# Substitutions in a minibinder against an FCP1 homology domain-containing protein

The target is an FCP1 homology domain-containing protein from Bacteroidota.

Target sequence: MDVFEFDYYDRLRRDYLQHGSLFVAYDYDNTVFDYHDWGIKYDKIVDLLRVCKSLGFTLILFTANEGERLEGVKEDLNARGIPFDLVNENPLTNTRKIYYNVLLDDRAGLSEAYQMLKRLTDEIRSKEV

Starting binder sequence: SLSPEEAEEALEILRSVSESRGVSDEVKEELVRQLEEIIRDNPGITAEEALQRLRDLNPDRKGLIGQATMMVAYRARAAQ

The predicted pose of the binder on its target:
């Protein structure tokens, strides 16, 4: 089987069914915030994150921002009602690479990651899983 | 089946995740009490299965309990 023929959606769905939850990591800049002021709209990603939170998924803010800039990021997310449970933290182990089932990041295939997660959450909410 | 050591580890993980997420001591102790009851009332249940039942009983805490469930599963694999 070619790596591109593997059913990554089915694996995500099976992970959800086995554990009753998923870990979703997301970046701030150019993922939920228009860092370059290009007029990009992030409302679909924000809405998806809120759905994930309502379904009991664990949300990991995974950002290169540190110190005072990170505090500003958290303040912005809180003011906009964009949920997160953990910040730059591995939810399972002490290793530097954090664990996640899905990463939402503009440099990591954002459209495909969004569509897989959207499909799964739609199916969960319709009770088709 | 679930050994006394595995049961204590699952309870410790649930406490730790609860504290990390900042839930009240009342919520933490209620979740722990429910998990203890599930384990006691279901001979042969695994820690992961017990946590899955706890999650079903506490839909408002699915994320917290899901994290604890995954930690238990991960540690079991690491111990082999």
């Amino acid at each position: 089987m070619d790596v591109f023929e593997f059913d990554y959606y089915d694996r995500l769905r099976r992970d959800y069914l086995q554990h009753g939850s998923l870990f979703v990591a997301y970046d701030y800049d150019n993922t939920v915030f228009d860092y370059h002021d290009w007029g990009i709209k992030y409302d679909k990603i924000v809405d998806l994150l809120r759905v994930c939170k309502s379904l009991g998924f664990t949300l990991i803010l995974f950002t290169a921002n540190e110190g005072e800039r990170l505090e500003g990021v958290k303040e912005d997310l809180n003011a906009r009602g964009i949920p997160f449970d953990l910040v730059n933290e591995n939810p399972l182990t002490n290793t530097r690479k954090i664990y996640y089932n899905v990463l939402l990041d503009d440099r990591a295939g954002l459209s495909e990651a969004y569509q897989m997660l959207k499909r799964l959450t739609d199916e969960i909410r319709s009770k088709e899983v | 089946s679930l050994s006394p050591e595995e049961a204590e580890e699952a309870l410790e993980i649930l406490r730790s995740v609860s504290e990390s997420r900042g839930v009240s001591d009342e919520v933490k102790e209620e979740l722990v009490r429910q998990l203890e009851e599930i384990i006691r009332d279901n001979p042969g249940i695994t820690a992961e299965e017990a946590l899955q039942r706890l999650r079903d009983l506490n839909p408002d805490r699915k994320g917290l309990i899901g994290q604890a469930t995954m930690m238990v599963a991960y540690r079991a694999r690491a111990a082999q």

All structures and binding changes here are computed predictions, not measurements.

## R21T

Arg21, on the binder's first helix, forms a salt bridge with target Asp85 and a hydrogen bond to target Thr58. Replacing it with threonine is predicted to be damaging. The mutant has no reliably modelled position on the target, but a short, neutral side chain probably cannot replace arginine's reach and charge. The starting design remains the current lead.

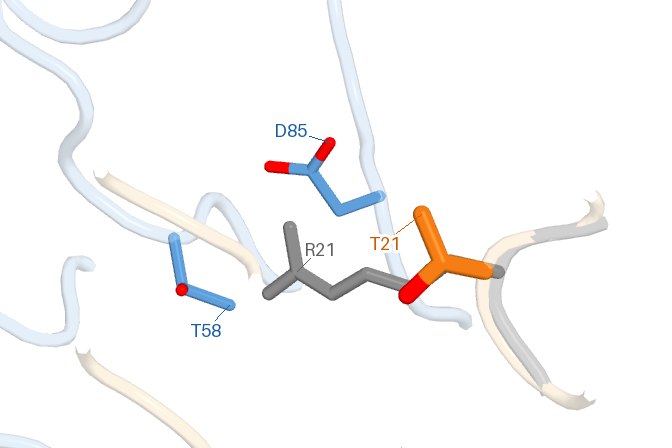
R21T overlaid on the earlier pose, with the old side chain gray, the new one orange, and target Thr58 and Asp85 blue. The close-ups each come from a single predicted structure, whose polar contacts are dashed; some don't hold up in repeat predictions, and the text doesn't count them.

## R55T, K62H and M70F

Binder Arg55 hydrogen-bonds to the backbone of target His19, Lys62 grazes target Ser54 to Gly56, and Met70 rests against target His19, Phe23 and Tyr99. Changing them to threonine, histidine and phenylalanine gives a mutant that comes out behind in the prediction. Its placement is uncertain, and no single substitution can be blamed.

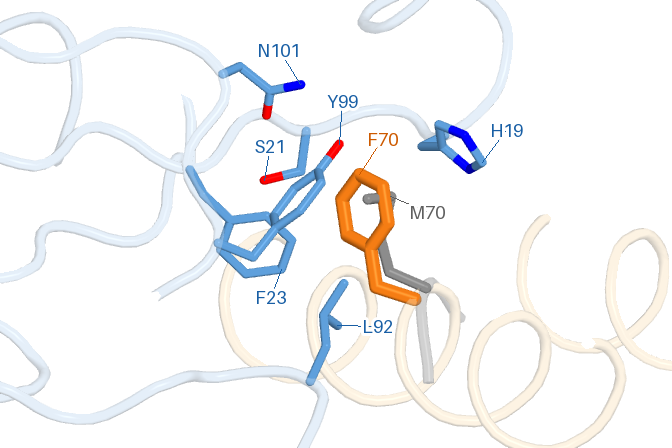
M70F overlaid on the earlier pose, among target His19, Phe23, Leu92 and Tyr99.

## K62S

Serine replaces Lys62 on binder helix 4, which only brushes target Ser54, Leu55 and Gly56. Predicted binding is reduced. No dependable complex emerges, and the lysine's faint contacts do not explain the loss.

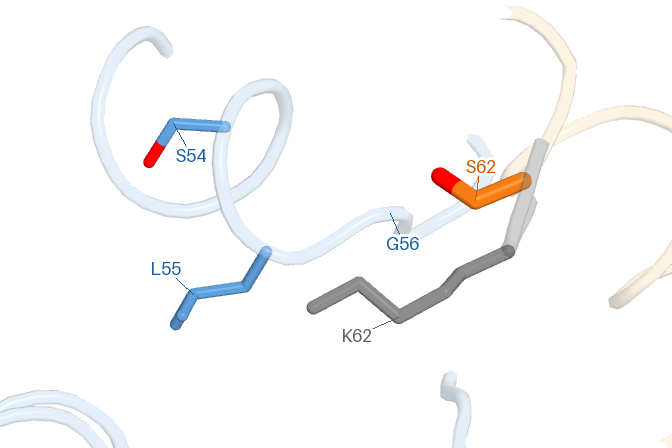
K62S beside target Ser54, Leu55 and Gly56.

## R21N, E48L and K62N

Asparagines replace binder Arg21, the partner of target Thr58 and Asp85, and Lys62, near target Gly56. Leucine replaces binder Glu48, which skims target Gln18 and His19. The mutant scores below the current lead and cannot be placed with confidence. Losing the salt bridge may contribute, although the three effects are not separable.

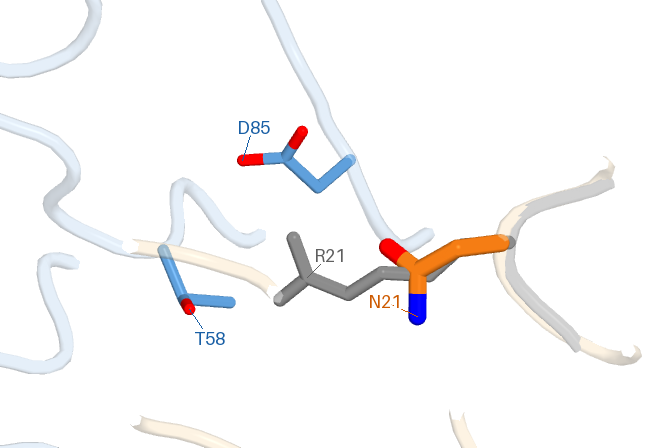
R21N overlaid on the earlier pose, with target Thr58 and Asp85.

## M70Y

Binder Met70, lying against target His19, Phe23 and Tyr99, becomes tyrosine. Predicted binding is greatly improved, and this mutant becomes the current lead.

Tyr70 keeps those neighbours, adds target Ser21 and Leu92, and hydrogen-bonds to target Tyr99 and Asn101. Elsewhere, binder Lys62 settles against target Leu55, and the hydrogen bond from binder Arg55 moves along the target backbone from His19 to Gly20. A broad, rigid ring probably fills this partly aromatic site better than flexible methionine does.

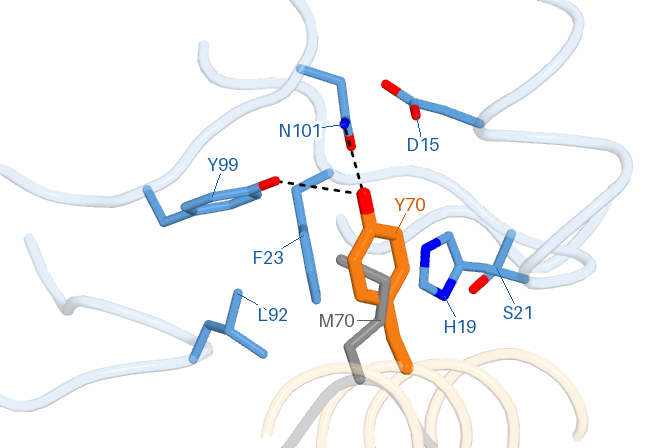
M70Y among target His19, Ser21, Phe23, Leu92, Tyr99 and Asn101.

## Y70E

Glutamate takes the place of binder Tyr70, whose ring contacts target residues including His19, Phe23 and Leu92. The substitution is predicted to be severely damaging. No reliable bound arrangement is found. Glutamate presumably gives up the ring's packing while bringing a charge into largely nonpolar surroundings, where shedding water is costly.

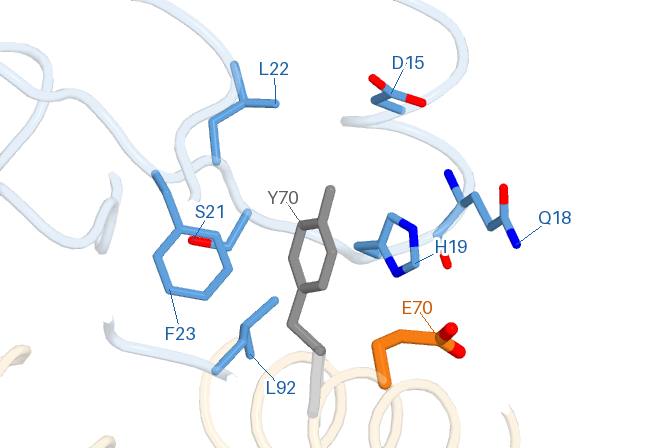
Y70E with target Asp15, His19, Phe23 and Leu92.

## K62A

In the current lead, binder Lys62 hydrogen-bonds to the backbone of target Ser54 and leans on Leu55 and Gly56. The alanine mutant comes out far behind in the prediction. Ala62 hardly reaches target Gly56, and binder Tyr70 loses contact with target Ser21. A lone methyl group seems too small to support this part of the interface.

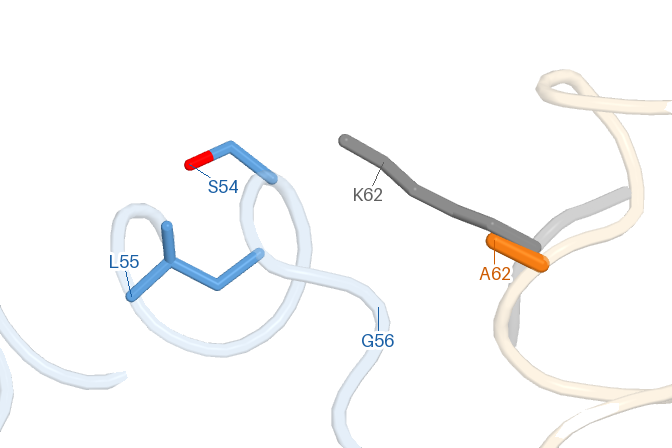
K62A next to target Ser54, Leu55 and Gly56.

## T69S

Binder Thr69 makes only glancing contact with target His19, and changing it to serine removes a methyl group. This is predicted to be advantageous, so T69S joins M70Y in the current lead.

Ser69 now lies against target His19 and hydrogen-bonds to it. Binder Arg55 also closes in on His19, returning its hydrogen bond to that residue's backbone, and binder Glu48 meets target Gln18. Binder Arg21 loses some packing with target Asp85 but is no longer near the like charge of target Lys53. Without the methyl, the helix may sit more snugly against His19.

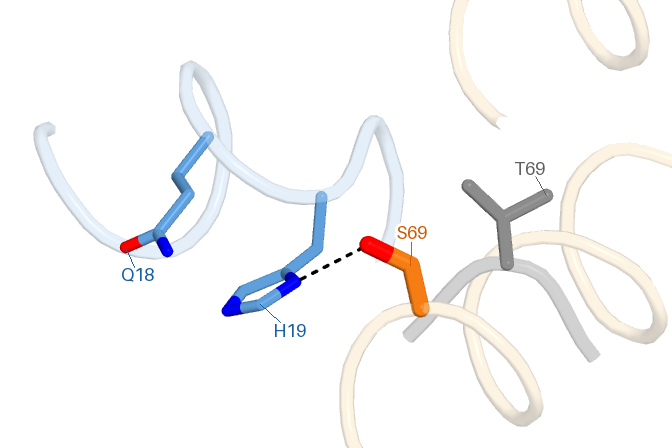
T69S beside target Gln18 and His19.

## K62T

Binder Lys62, now only skimming target Gly20, Ser21, Leu55, Gly56 and Glu128, becomes threonine. Predicted binding is essentially unchanged, and the substitution is not carried forward. Thr62 keeps these light contacts except the one to Glu128, suggesting that lysine's length and charge are dispensable in this background.

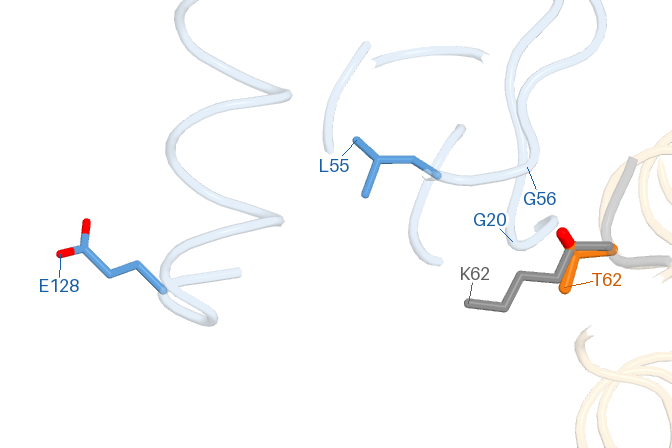
K62T with target Gly20, Leu55, Gly56 and Glu128.

## S18A

Ser18, on binder helix 1, has no lasting contact with the target. Alanine there is predicted to be tolerated, with no clear gain, and the current lead stands. Ala18 also stays clear of the target, which probably explains the neutral result.

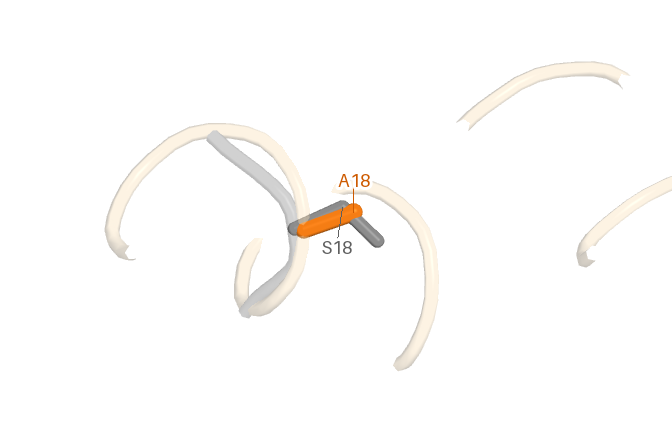
S18A, with no target residue close enough to draw.

## P43G, K62T and Q67Y

Glycine replaces binder Pro43, in a loop off the interface, and threonine replaces the lightly engaged Lys62. Tyrosine replaces binder Gln67, which touches target Phe23 and Pro91 and hydrogen-bonds to the Pro91 backbone. Together they are predicted to weaken binding.

Tyr67 preserves glutamine's contacts, while Thr62 just grazes target Gly56. Binder Tyr70 regains target Ser21, but binder Glu48 leaves target Gln18 and binder Arg21 again approaches target Lys53. Since K62T alone is neutral, suspicion falls on the bulkier Tyr67 or a loop loosened by glycine, though neither is tested separately.

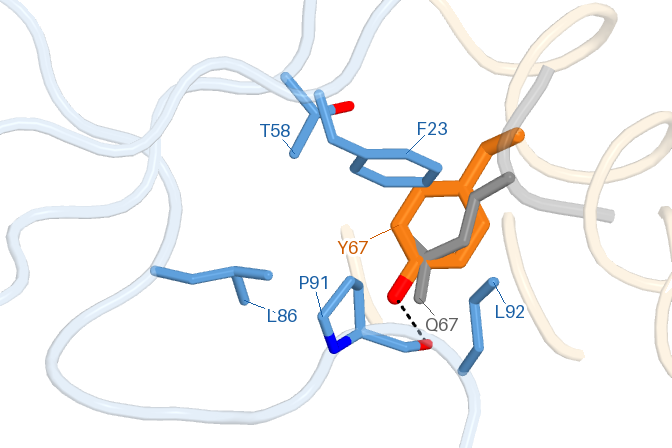
Q67Y near target Phe23, Pro91 and Leu92.

## A10M, R61L and K62T

Binder Ala10 and Arg61, neither in steady contact with the target, become methionine and leucine, while Lys62, loosely touching target Gly56 and nearby residues, becomes threonine. The mutant scores above the current lead and replaces it, carrying all three substitutions forward.

Thr62 now rests on target Gly56, whereas Met10 and Leu61 make no persistent target contact. K62T alone brings no gain, so the other changes may help indirectly, perhaps by adjusting the binder's own packing. The contacts do not settle this.

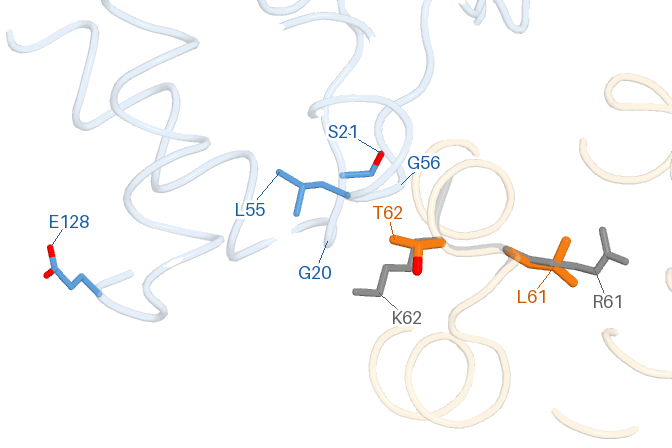
K62T and R61L with target Gly20, Ser21, Leu55, Gly56 and Glu128.

## S69T

Binder Ser69, hydrogen-bonded to target His19, reverts to threonine. Predicted binding is sharply reduced. Thr69 still touches His19 but loses the hydrogen bond, and binder Arg55 no longer presses against that histidine. The comparison favors serine in both directions, plausibly because threonine's methyl keeps the hydroxyl from lining up.

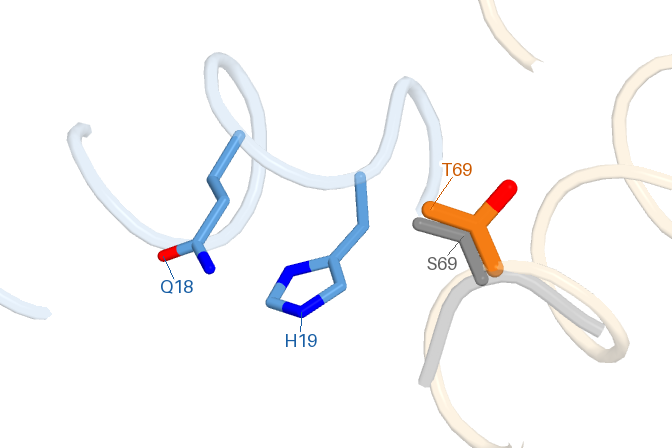
S69T beside target Gln18 and His19.

## Y70F

Besides packing its ring into the site, binder Tyr70 now hydrogen-bonds to target Asn101 and the backbone of target Ser21. Phenylalanine, which lacks the hydroxyl, comes out about level in the prediction, and the current lead keeps tyrosine.

Phe70 loses both hydrogen bonds but retains target His19, Phe23, Leu92 and Tyr99, and also touches Asp15, Leu22 and Asn101. The ring therefore appears to matter more than the hydroxyl. This also hints that R55T or K62H accounts for the earlier loss in the mutant containing M70F.

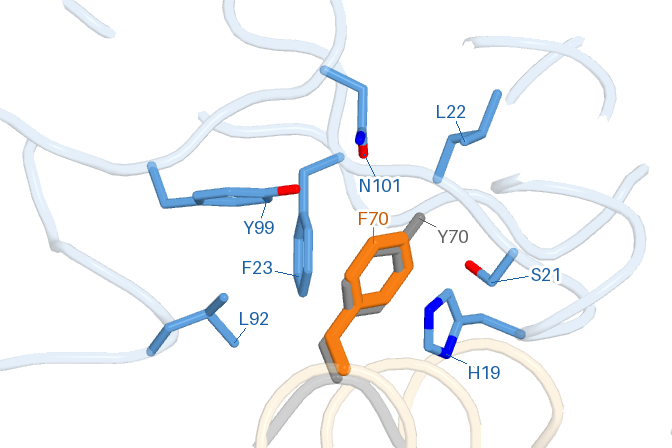
Y70F among target His19, Leu22, Phe23, Leu92, Tyr99 and Asn101.

## R21N, S69N and Y70S

Asparagines replace binder Arg21 and Ser69, the partners of target Asp85 and His19 respectively, and serine replaces binder Tyr70 beside target Phe23. The combination scores far below the current lead. It yields no trustworthy complex, probably because a salt bridge, a closely fitted hydrogen bond and the aromatic packing are all disturbed at once.

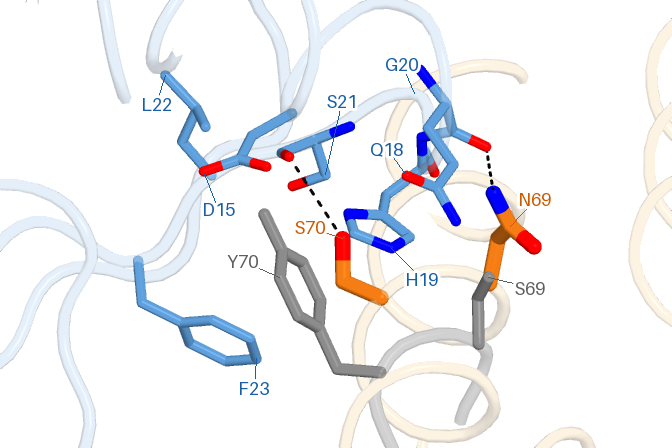
Y70S and S69N with target Gln18, His19, Ser21 and Phe23.

## R21N

Here asparagine is the only change, replacing binder Arg21 with its links to target Thr58 and Asp85. It is predicted to weaken binding. Asn21 makes no stable target contact, and binder Gln67 loses its packing against target Pro91. As with threonine, the likely problem is a side chain that is polar but short and uncharged.

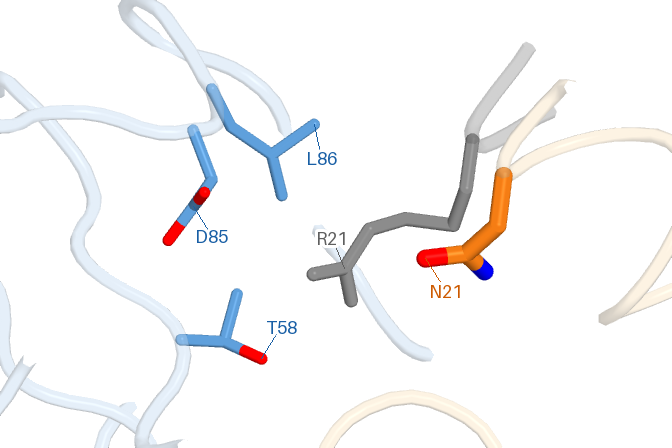
R21N with target Thr58, Asp85 and Leu86.

## R21N, Q67F and M71P

Binder Arg21, paired with target Asp85, again becomes asparagine. Binder Gln67, bonded to the target's Pro91 backbone, becomes phenylalanine, and Met71, against target Leu92, becomes proline. The mutant falls far behind in the prediction, with no well-defined binding position. Beyond the lost salt bridge, phenylalanine's side chain cannot donate that hydrogen bond, and proline may distort helix 4. Their separate shares are unknown.

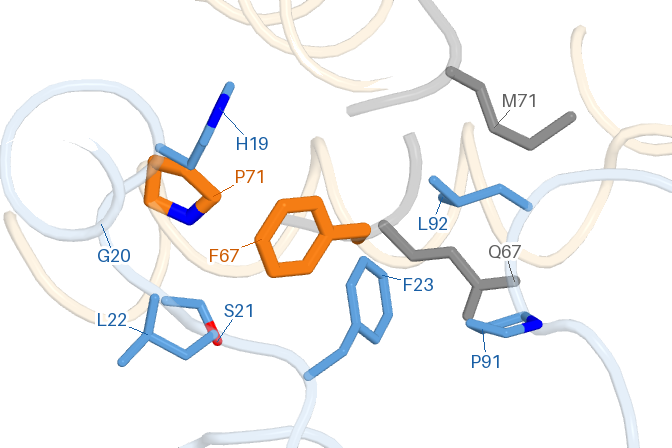
Q67F and M71P near target Phe23, Pro91 and Leu92.

## T62L, Y70N and Y74Q

Along binder helix 4, Thr62 touches target Gly56, Tyr70 occupies the site around target Phe23, and Tyr74 lies on target Thr93. Substituting leucine, asparagine and glutamine, respectively, is predicted to be highly damaging. The complex is too uncertain to read contacts from. Losing the ring at position 70 is a likely cause, but the other substitutions may add to it.

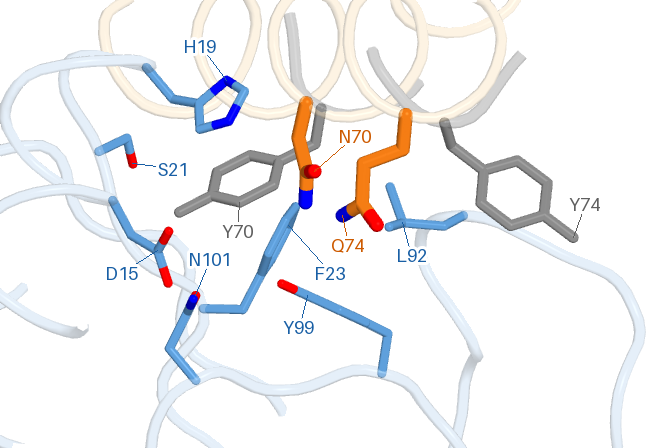
Y70N and Y74Q overlaid on the earlier pose, with target His19, Phe23, Leu92 and Tyr99.

## Y70I

Isoleucine replaces binder Tyr70, whose ring lies among target His19, Phe23, Leu92 and Tyr99. Predicted binding is greatly reduced. Ile70 keeps the first three contacts but loses Tyr99 and both hydrogen bonds, while binder Gln67 stops packing against target Pro91. Because phenylalanine manages without those bonds, the likely deficit is the reach and flat shape of a ring.

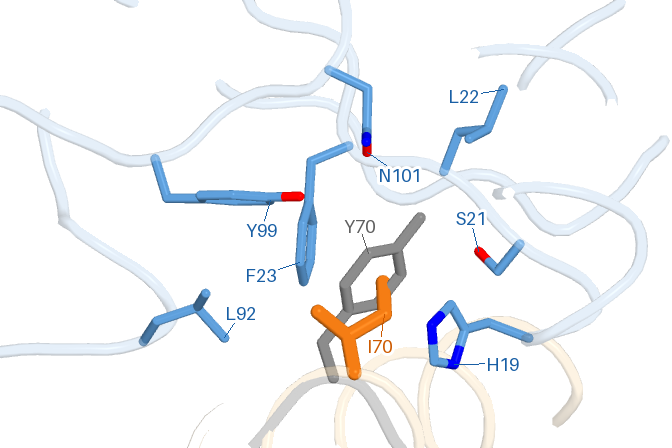
Y70I among target His19, Phe23, Leu92, Tyr99 and Asn101.

## The final design: A10M, R61L, K62T, T69S and M70Y

The best design overall carries these five substitutions. Its predicted binding is greatly improved over the start, and its interface is modelled with confidence.

Final binder sequence: SLSPEEAEEMLEILRSVSESRGVSDEVKEELVRQLEEIIRDNPGITAEEALQRLRDLNPDLTGLIGQASYMVAYRARAAQ

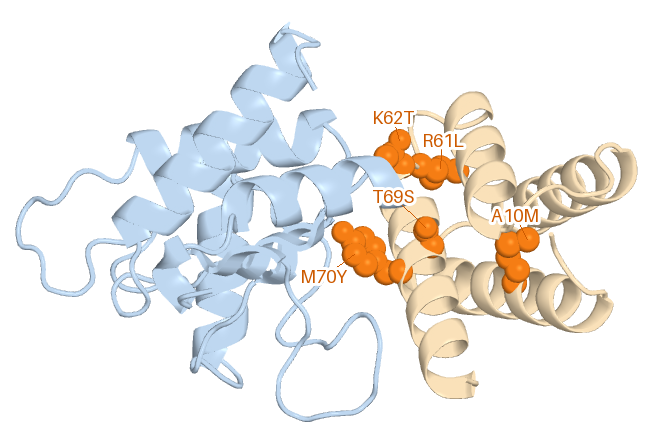
The final complex, with the target pale blue, the binder pale orange, and side chains that differ from the start as orange spheres.

## What this target wants from a binder

The predictions favor an interface built around binder helix 4. Position 70 does best with an aromatic ring, tyrosine or phenylalanine, set among target His19, Phe23, Leu92 and Tyr99. Position 69 favors serine, small enough to fit and able to hydrogen-bond to target His19. On helix 1, arginine is preferred at position 21 for reaching target Thr58 and Asp85.

Binder position 62 accepts lysine or threonine near target Gly56, whose backbone hydrogen-bonds to that of binder Gly63. Further modelled support comes from binder Arg55, Gln67, Met71 and Tyr74, which meet target His19, Pro91, Leu92 and Thr93, respectively. None of these four is changed alone, so their preferences are less certain.

The predictions disfavor glutamate or isoleucine at binder position 70, threonine at 69, short neutral side chains at 21, and alanine or serine at 62.